The target is a phage tail protein.

Target sequence: MANVKFLIKNEKSQDIQKTNKGITTKDYRDYLILNEALSSELSEVEKLDKQLEFTASLFEDLEVEELLKYTDMADIFAVFADIYAHLVGDVDPKEKNKAK

Starting binder: MSIEEKIELAGLIYYIHNTIANDAIGTVRKLIRENGGDEDLKKILKIVKEIKEEVERELEEIIRELVRELREQQ

A model of the two together, with the target as the first chain:
């Protein structure tokens, strides 16, 4: 499996691997919207909230509240970095289909 | 260093750069608004955006190649 891992802590401080539902064109469009918001005059809290909302939207069973309650700031930045790697890794299905 | 470790590093660098570049763009946009659409600040904004796009394009290419290599190992 070539998927990037998404490890989130639960209320018992255990690492739980979350299953991504696949990156769609809508998800990529939302990422572009996120980048526009992150380059705006919004406050740092508003920017963080938008990053958390985008991250949660990529998974079936992940809520922003879970990220806020159970994940340290250092871990949340690693999750954001993993999201970027996942987005890039899944962008070109034609290359996957024609890898020979 | 393993391919997985290289992907993790490249993703981290991408995220750090994306964060810094976006904050810089927001700062310059604020300064442009506060200074009546100053033309020098607009030139600076264009440069910051171009740098962001180029760095992200380069890092995305590297990450894409690393992910392809990882998938080929399996």
């Amino acid at each position: 499996m070539a998927n990037v891992k998404f490890l989130i802590k639960n209320e018992k401080s255990q690492d739980i691997q979350k299953t991504n539902k696949g990156i769609t064109t809508k998800d990529y469009r939302d990422y572009l919207i996120l980048n526009e918001a992150l380059s705006s005059e919004l406050s740092e809290v508003e920017k963080l909230d938008k990053q958390l909302e985008f991250t949660a939207s990529l998974f079936e069973d992940l809520e922003v509240e879970e990220l806020l309650k159970y994940t340290d700031m250092a871990d949340i930045f690693a999750v954001f970095a993993d999201i970027y790697a996942h987005l890039v890794g899944d962008v070109d299905p034609k290359e996957k289909n024609k890898a020979k | 260093m393993s391919i997985e470790e290289k992907i993790e590093l490249a993703g981290l660098i991408y995220y750090i750069h994306n964060t810094i570049a976006n904050d810089a763009i927001g700062t310059v946009r604020k300064l442009i608004r506060e200074n009546g659409g100053d033309e020098d600040l607009k030139k600076i904004l264009k440069i910051v955006k171009e740098i962001k796009e180029e760095v992200e394009r380069e890092l995305e290419e590297i990450i894409r190649e690393l992910v392809r290599e990882l998938r080929e190992q399996q």

All structures and binding effects described here are inferred by computation, not measured.

## Mutant 1: Y15W and K30N

With Y15W and K30N in the binder's first helix, predicted binding is reduced. Neither the starting design nor the mutant has a reliable modelled placement on the target, so contacts cannot explain the drop. The starting sequence remains the working design.

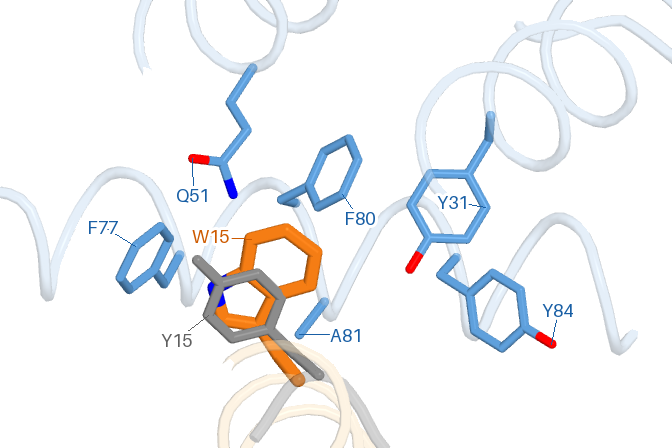
Y15W is shown with target Phe77, Phe80, Ala81 and Tyr84, with the old side chain gray, the new one orange and target residues blue. In every panel, a dashed line is a polar contact in that particular model; the discussion ignores those that don't recur across predictions.

## Mutant 2: E60D

E60D, in the second helix, ranks lower and is dropped. The binding position is still uncertain. Aspartate keeps the charge but is shorter and less favorable in helices, either of which might matter.

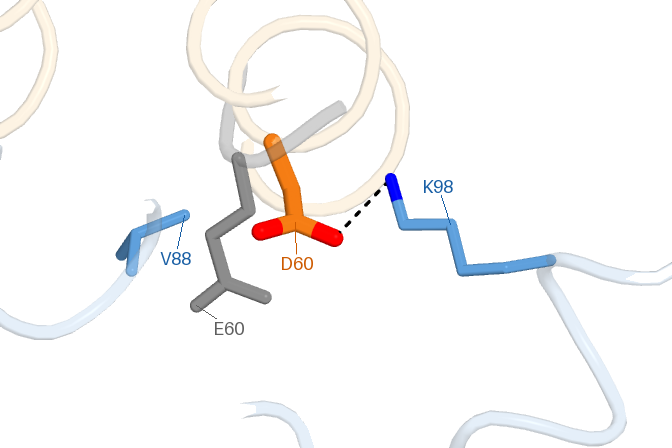
E60D is shown with target Val88 and Lys98.

## Mutant 3: N22A and I63A

The mutant carrying N22A and I63A scores below the working design and is set aside. It trims an amide from the first helix and a hydrophobic side chain from the second, but without a dependable model of the complex, the cause is unclear.

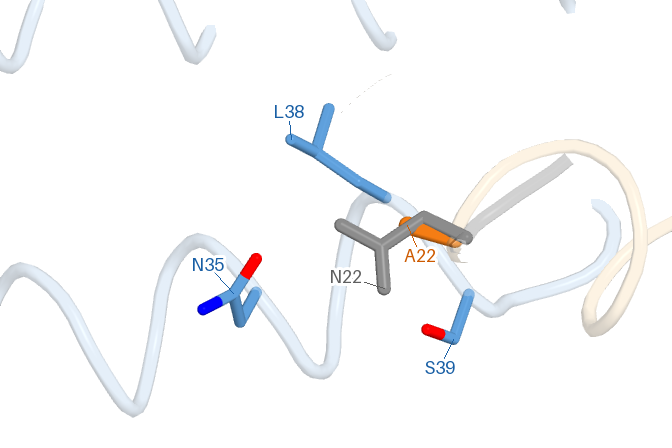
N22A is shown with target Asn35, Leu38 and Ser39.

## Mutant 4: R29Q

R29Q is predicted to bind more weakly, so Arg29 stays. The swap removes a positive charge from the first helix, although no placement is firm enough to identify a lost partner.

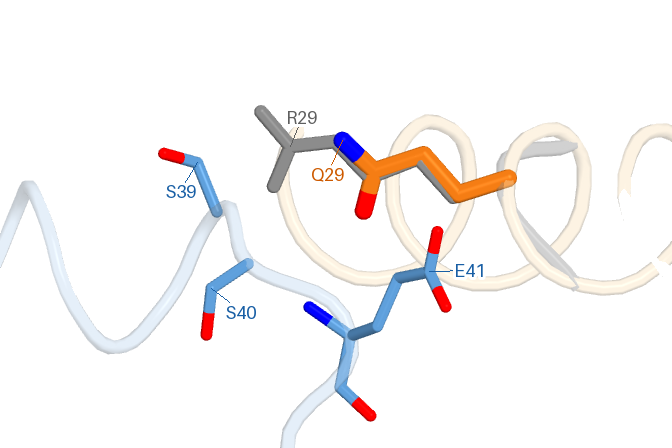
R29Q is shown with target Ser39, Ser40 and Glu41, with the old binder superimposed on the new pose.

## Mutant 5: V67F

With V67F, predicted binding is improved, and the mutant becomes the working design. The binder now takes a well-defined position, with Phe67 in its second helix resting against target Ala85, His86 and Gly89. Alanine and glycine leave room on a helix surface, which a broad ring probably covers better than valine can.

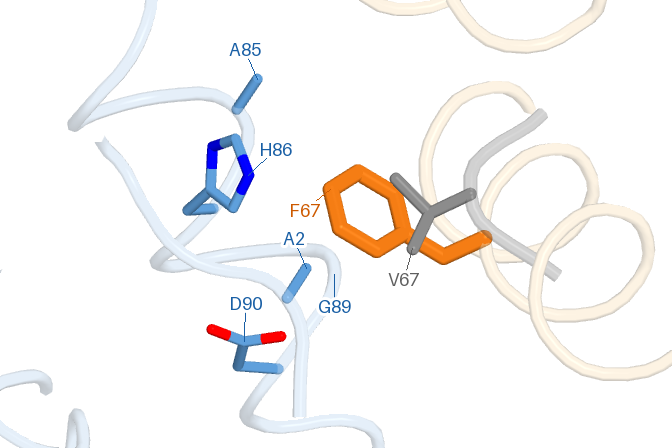
V67F is shown with target Ala85, His86 and Gly89.

## Mutant 6: K52I and F67L

Combining K52I and F67L in the second helix ranks far lower, and the working design stands. Beforehand, binder Lys52 only grazes target Asn35, while Phe67 covers target Ala85, His86 and Gly89; afterwards, the binder has no settled position. Leucine may be an inadequate substitute for the ring, though K52I could also contribute.

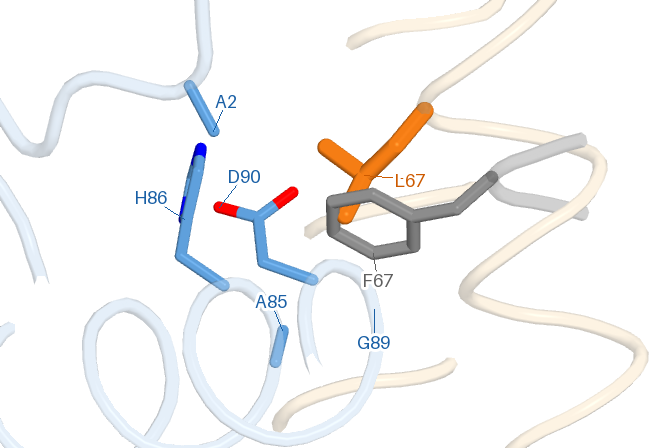
F67L is shown with target Ala85, His86 and Gly89.

## Mutant 7: N18Q

N18Q leaves predicted binding essentially unchanged and is not adopted. Asn18, in the binder's first helix, hydrogen-bonds to target Asn35 and lies against target Tyr84, whereas the longer glutamine only brushes target Tyr31 and Asn35. Elsewhere, binder Tyr15 gains a hydrogen bond to target Gln51, and binder Arg29 loses its salt bridge to target Glu36. These gains and losses may roughly cancel.

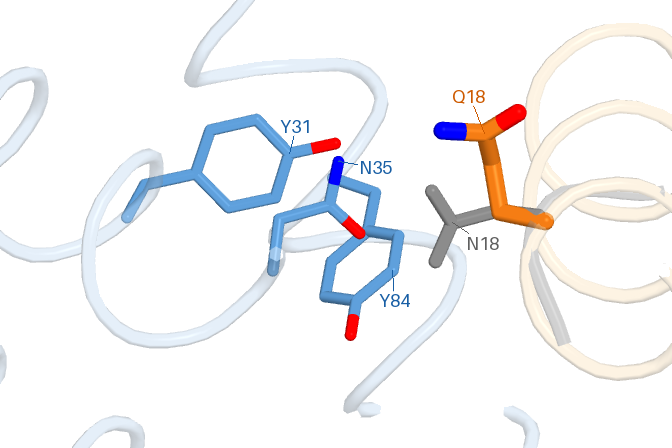
N18Q is shown with target Tyr31, Asn35 and Tyr84.

## Mutant 8: N18F and R29E

N18F together with R29E scores far below the working design and is discarded. The complex becomes uncertain, losing the contacts of binder Asn18 along with Arg29's salt bridge to target Glu36 and hydrogen bonding to target Ser39. Phenylalanine cannot hydrogen-bond as the amide does, and glutamate would face a like charge, so either swap could be responsible.

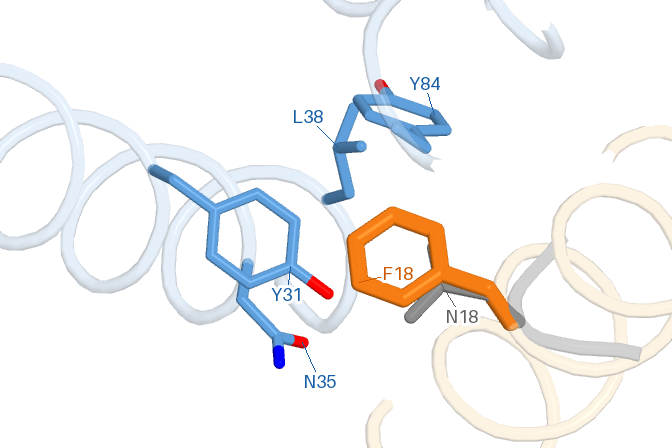
N18F is shown with target Tyr31, Asn35, Leu38 and Tyr84.

## Mutant 9: Y15W and R64L

Predicted binding is sharply reduced by Y15W with R64L, and neither is kept. In the working design, Tyr15 sits against target Phe77, Phe80, Ala81 and Tyr84, and Arg64 against target Val88 and Asp92. The mutant cannot be placed reliably. Tryptophan may be too bulky for this aromatic patch, consistent with mutant 1, but it is never tested alone, and leucine also removes a positive charge near the target's aspartate.

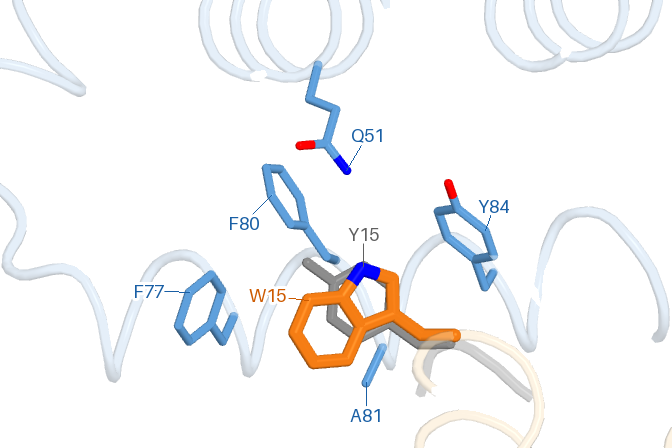
Y15W is shown with target Phe77, Phe80, Ala81 and Tyr84.

## Mutant 10: G26S

G26S is predicted to bind more tightly and becomes the working design. Gly26, in the binder's first helix, offers only a backbone hydrogen bond to the backbone of target Ser39. Serine hydrogen-bonds to the backbone of target Leu38, Ser39 and Ser40, and to target Lys47. A small hydroxyl side chain seems well suited to the spot where this target helix ends and exposes its backbone. Binder Arg68 also ceases to sit near the like-charged target Lys94.

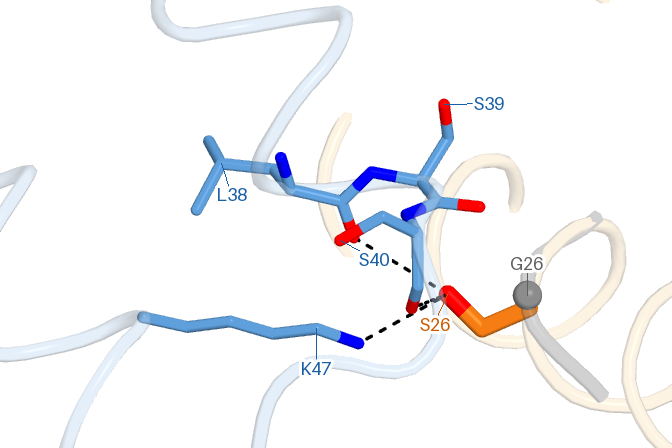
G26S is shown with target Leu38, Ser39, Ser40 and Lys47.

## Mutant 11: I25L

I25L ranks about level with the working design, which keeps Ile25. Both side chains lean on target Ser39 from the first helix, suggesting that the exact branching matters little. Binder Ser26 adds a backbone hydrogen bond to target Ser39 and binder Arg71 a salt bridge to target Glu95, but binder Arg68 again approaches target Lys94.

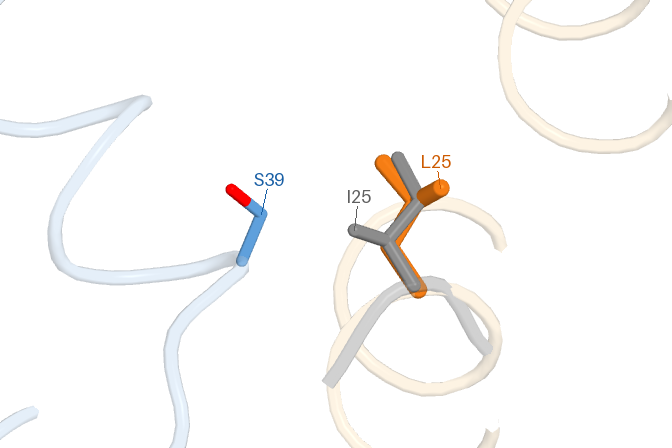
I25L is shown with target Ser39.

## Mutant 12: I25N

The I25N mutant ranks worse and is not retained. Asparagine still touches target Ser39, so the contacts do not account for the difference. Given that leucine is tolerated, the position may prefer a hydrophobic residue, or one more comfortable in a helix.

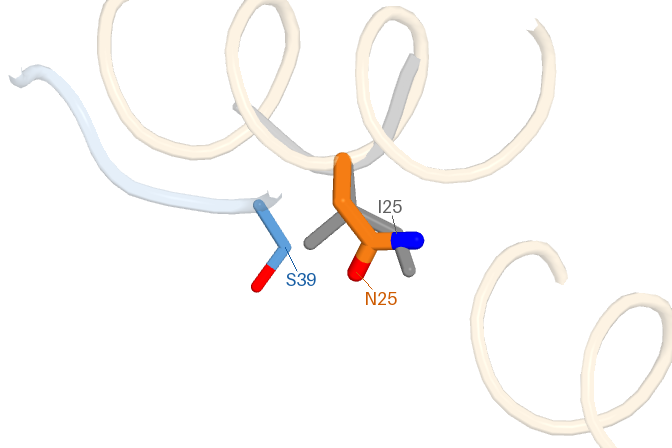
I25N is shown with target Ser39.

## Mutant 13: E8K and Y15F

Together, E8K and Y15F score above the working design, and both are carried forward. In the binder's first helix, Glu8 has no consistent partner, whereas Lys8 forms a salt bridge with target Asp82. Phe15 preserves tyrosine's packing against target Phe77, Phe80, Ala81 and Tyr84, so the hydroxyl appears dispensable. Binder Arg64 shifts from target Val88 to Gly89 and Val91, and binder Arg71 loses its hydrogen bond to the target Gly89 backbone. The new charge pair is a plausible benefit, but neither swap is isolated.

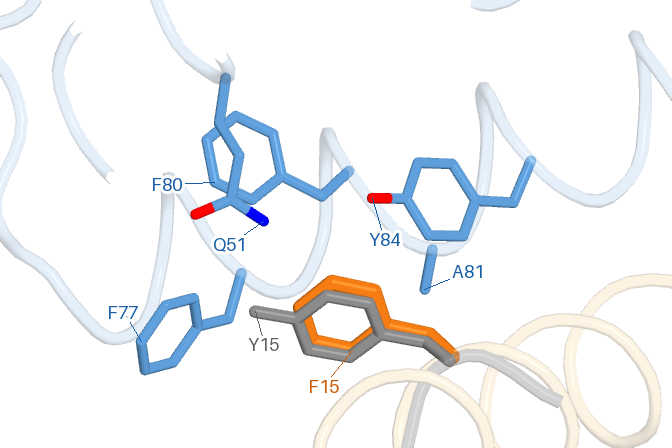
Y15F is shown with target Phe77, Phe80, Ala81 and Tyr84.

## Mutant 14: Y14I and Q74T

With Y14I and Q74T, the binder is predicted to bind much more weakly, and both swaps are dropped. Tyr14, in the first helix, hydrogen-bonds to target Tyr31 and packs against target Tyr84 and Val88; isoleucine maintains none of this. Hydrogen bonds from binder Asn18 to target Asn35 and from binder Ser26 to the target Leu38 backbone also disappear. Position 74, at the binder's tail, has no lasting contact in either form, making the lost tyrosine the likelier, though unproven, cause.

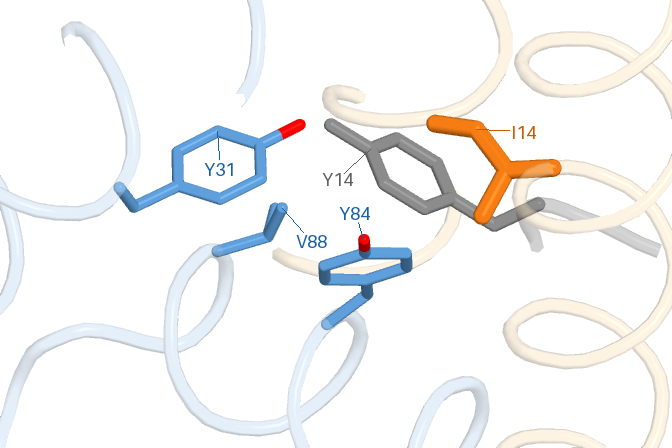
Y14I is shown with target Tyr31, Tyr84 and Val88.

## Mutant 15: H17F and N18Q

The pair H17F and N18Q ranks better and becomes the working design. Binder position 17 makes no stable target contact before or after, while position 18 trades a hydrogen bond to target Asn35 for one to target Tyr31. Binder Glu56 now bonds to target Asn35, binder Arg64 returns to target Val88, and binder Arg71 regains the target Gly89 backbone. N18Q alone is neutral in an earlier background, so the gain may depend on Phe17 or on the swaps adopted in between.

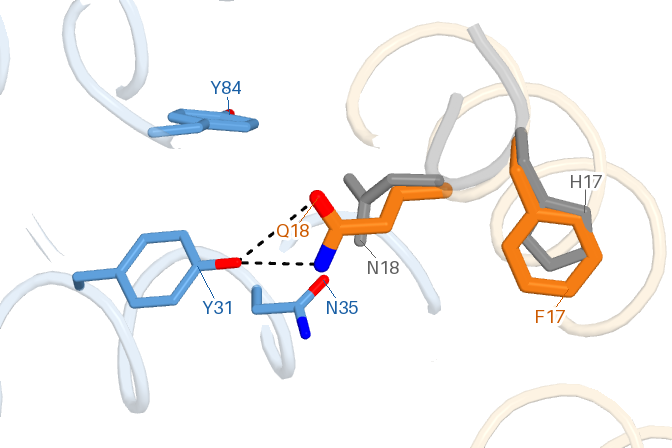
N18Q and H17F are shown with target Tyr31, Asn35 and Tyr84.

## Mutant 16: R29Y and F67N

R29Y with F67N ranks far worse, leaving the working design in place. Binder Tyr29 still lies against target Glu41 but lacks arginine's salt bridge to target Glu36 and hydrogen bonding to target Ser39. Binder Asn67 leaves target Ala85, His86 and Gly89 and touches target Met1 instead, while binder Arg71 loses its backbone partner. Both contact sites are disrupted at once, so their shares of the decline cannot be separated.

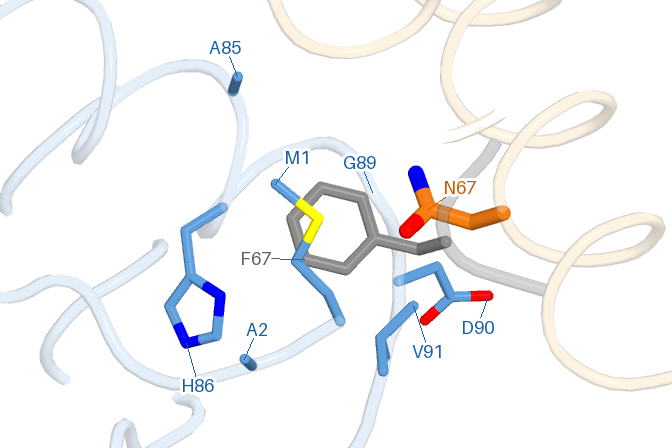
F67N is shown with target Met1, Ala85, His86 and Gly89.

## The final design

Mutant 15 is the best overall, carrying E8K, Y15F, H17F, N18Q, G26S and V67F. It ranks far above the starting design and has a confidently predicted interface.

Final binder: MSIEEKIKLAGLIYFIFQTIANDAISTVRKLIRENGGDEDLKKILKIVKEIKEEVERELEEIIRELFRELREQQ

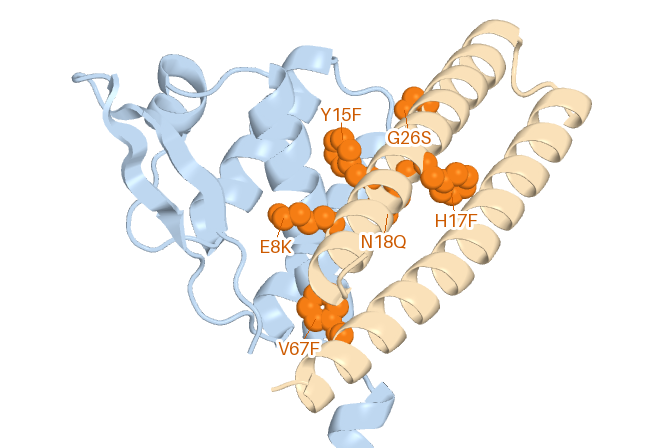
The whole final complex is shown with the target pale blue, the binder pale orange and side chains that differ from the start as orange spheres.

## What this target wants

The predictions favor aromatic coverage of the target helix running from Phe77 to Gly89. On the binder, that means phenylalanine at 67 over target Ala85, His86 and Gly89, phenylalanine or tyrosine at 15 in the aromatic patch, and tyrosine at 14 to combine packing with a hydrogen bond to target Tyr31. Binder Glu60, Ile63 and Arg64 add packing around target Val88.

Around target Tyr31 to Lys47, the models favor polar partners: serine at binder position 26 for the exposed backbone, arginine at 29 for target Glu36 and Ser39, and an amide at 18. Binder Asn22, Lys52 and Glu56 hydrogen-bond to target Asn35, and position 25 accepts isoleucine or leucine. Salt bridges join binder Lys8, Arg33, Glu61 and Arg68 to target Asp82, Glu41, Lys94 and Asp92, respectively. Support from single swaps is clearest for Phe67 and Ser26.

The predictions disfavor asparagine at binder position 25, aspartate at 60 and glutamine at 29. With less certainty, since each comes paired with another swap, they also argue against glutamate or tyrosine at 29, tryptophan at 15, phenylalanine at 18, and giving up the ring at 14 or 67.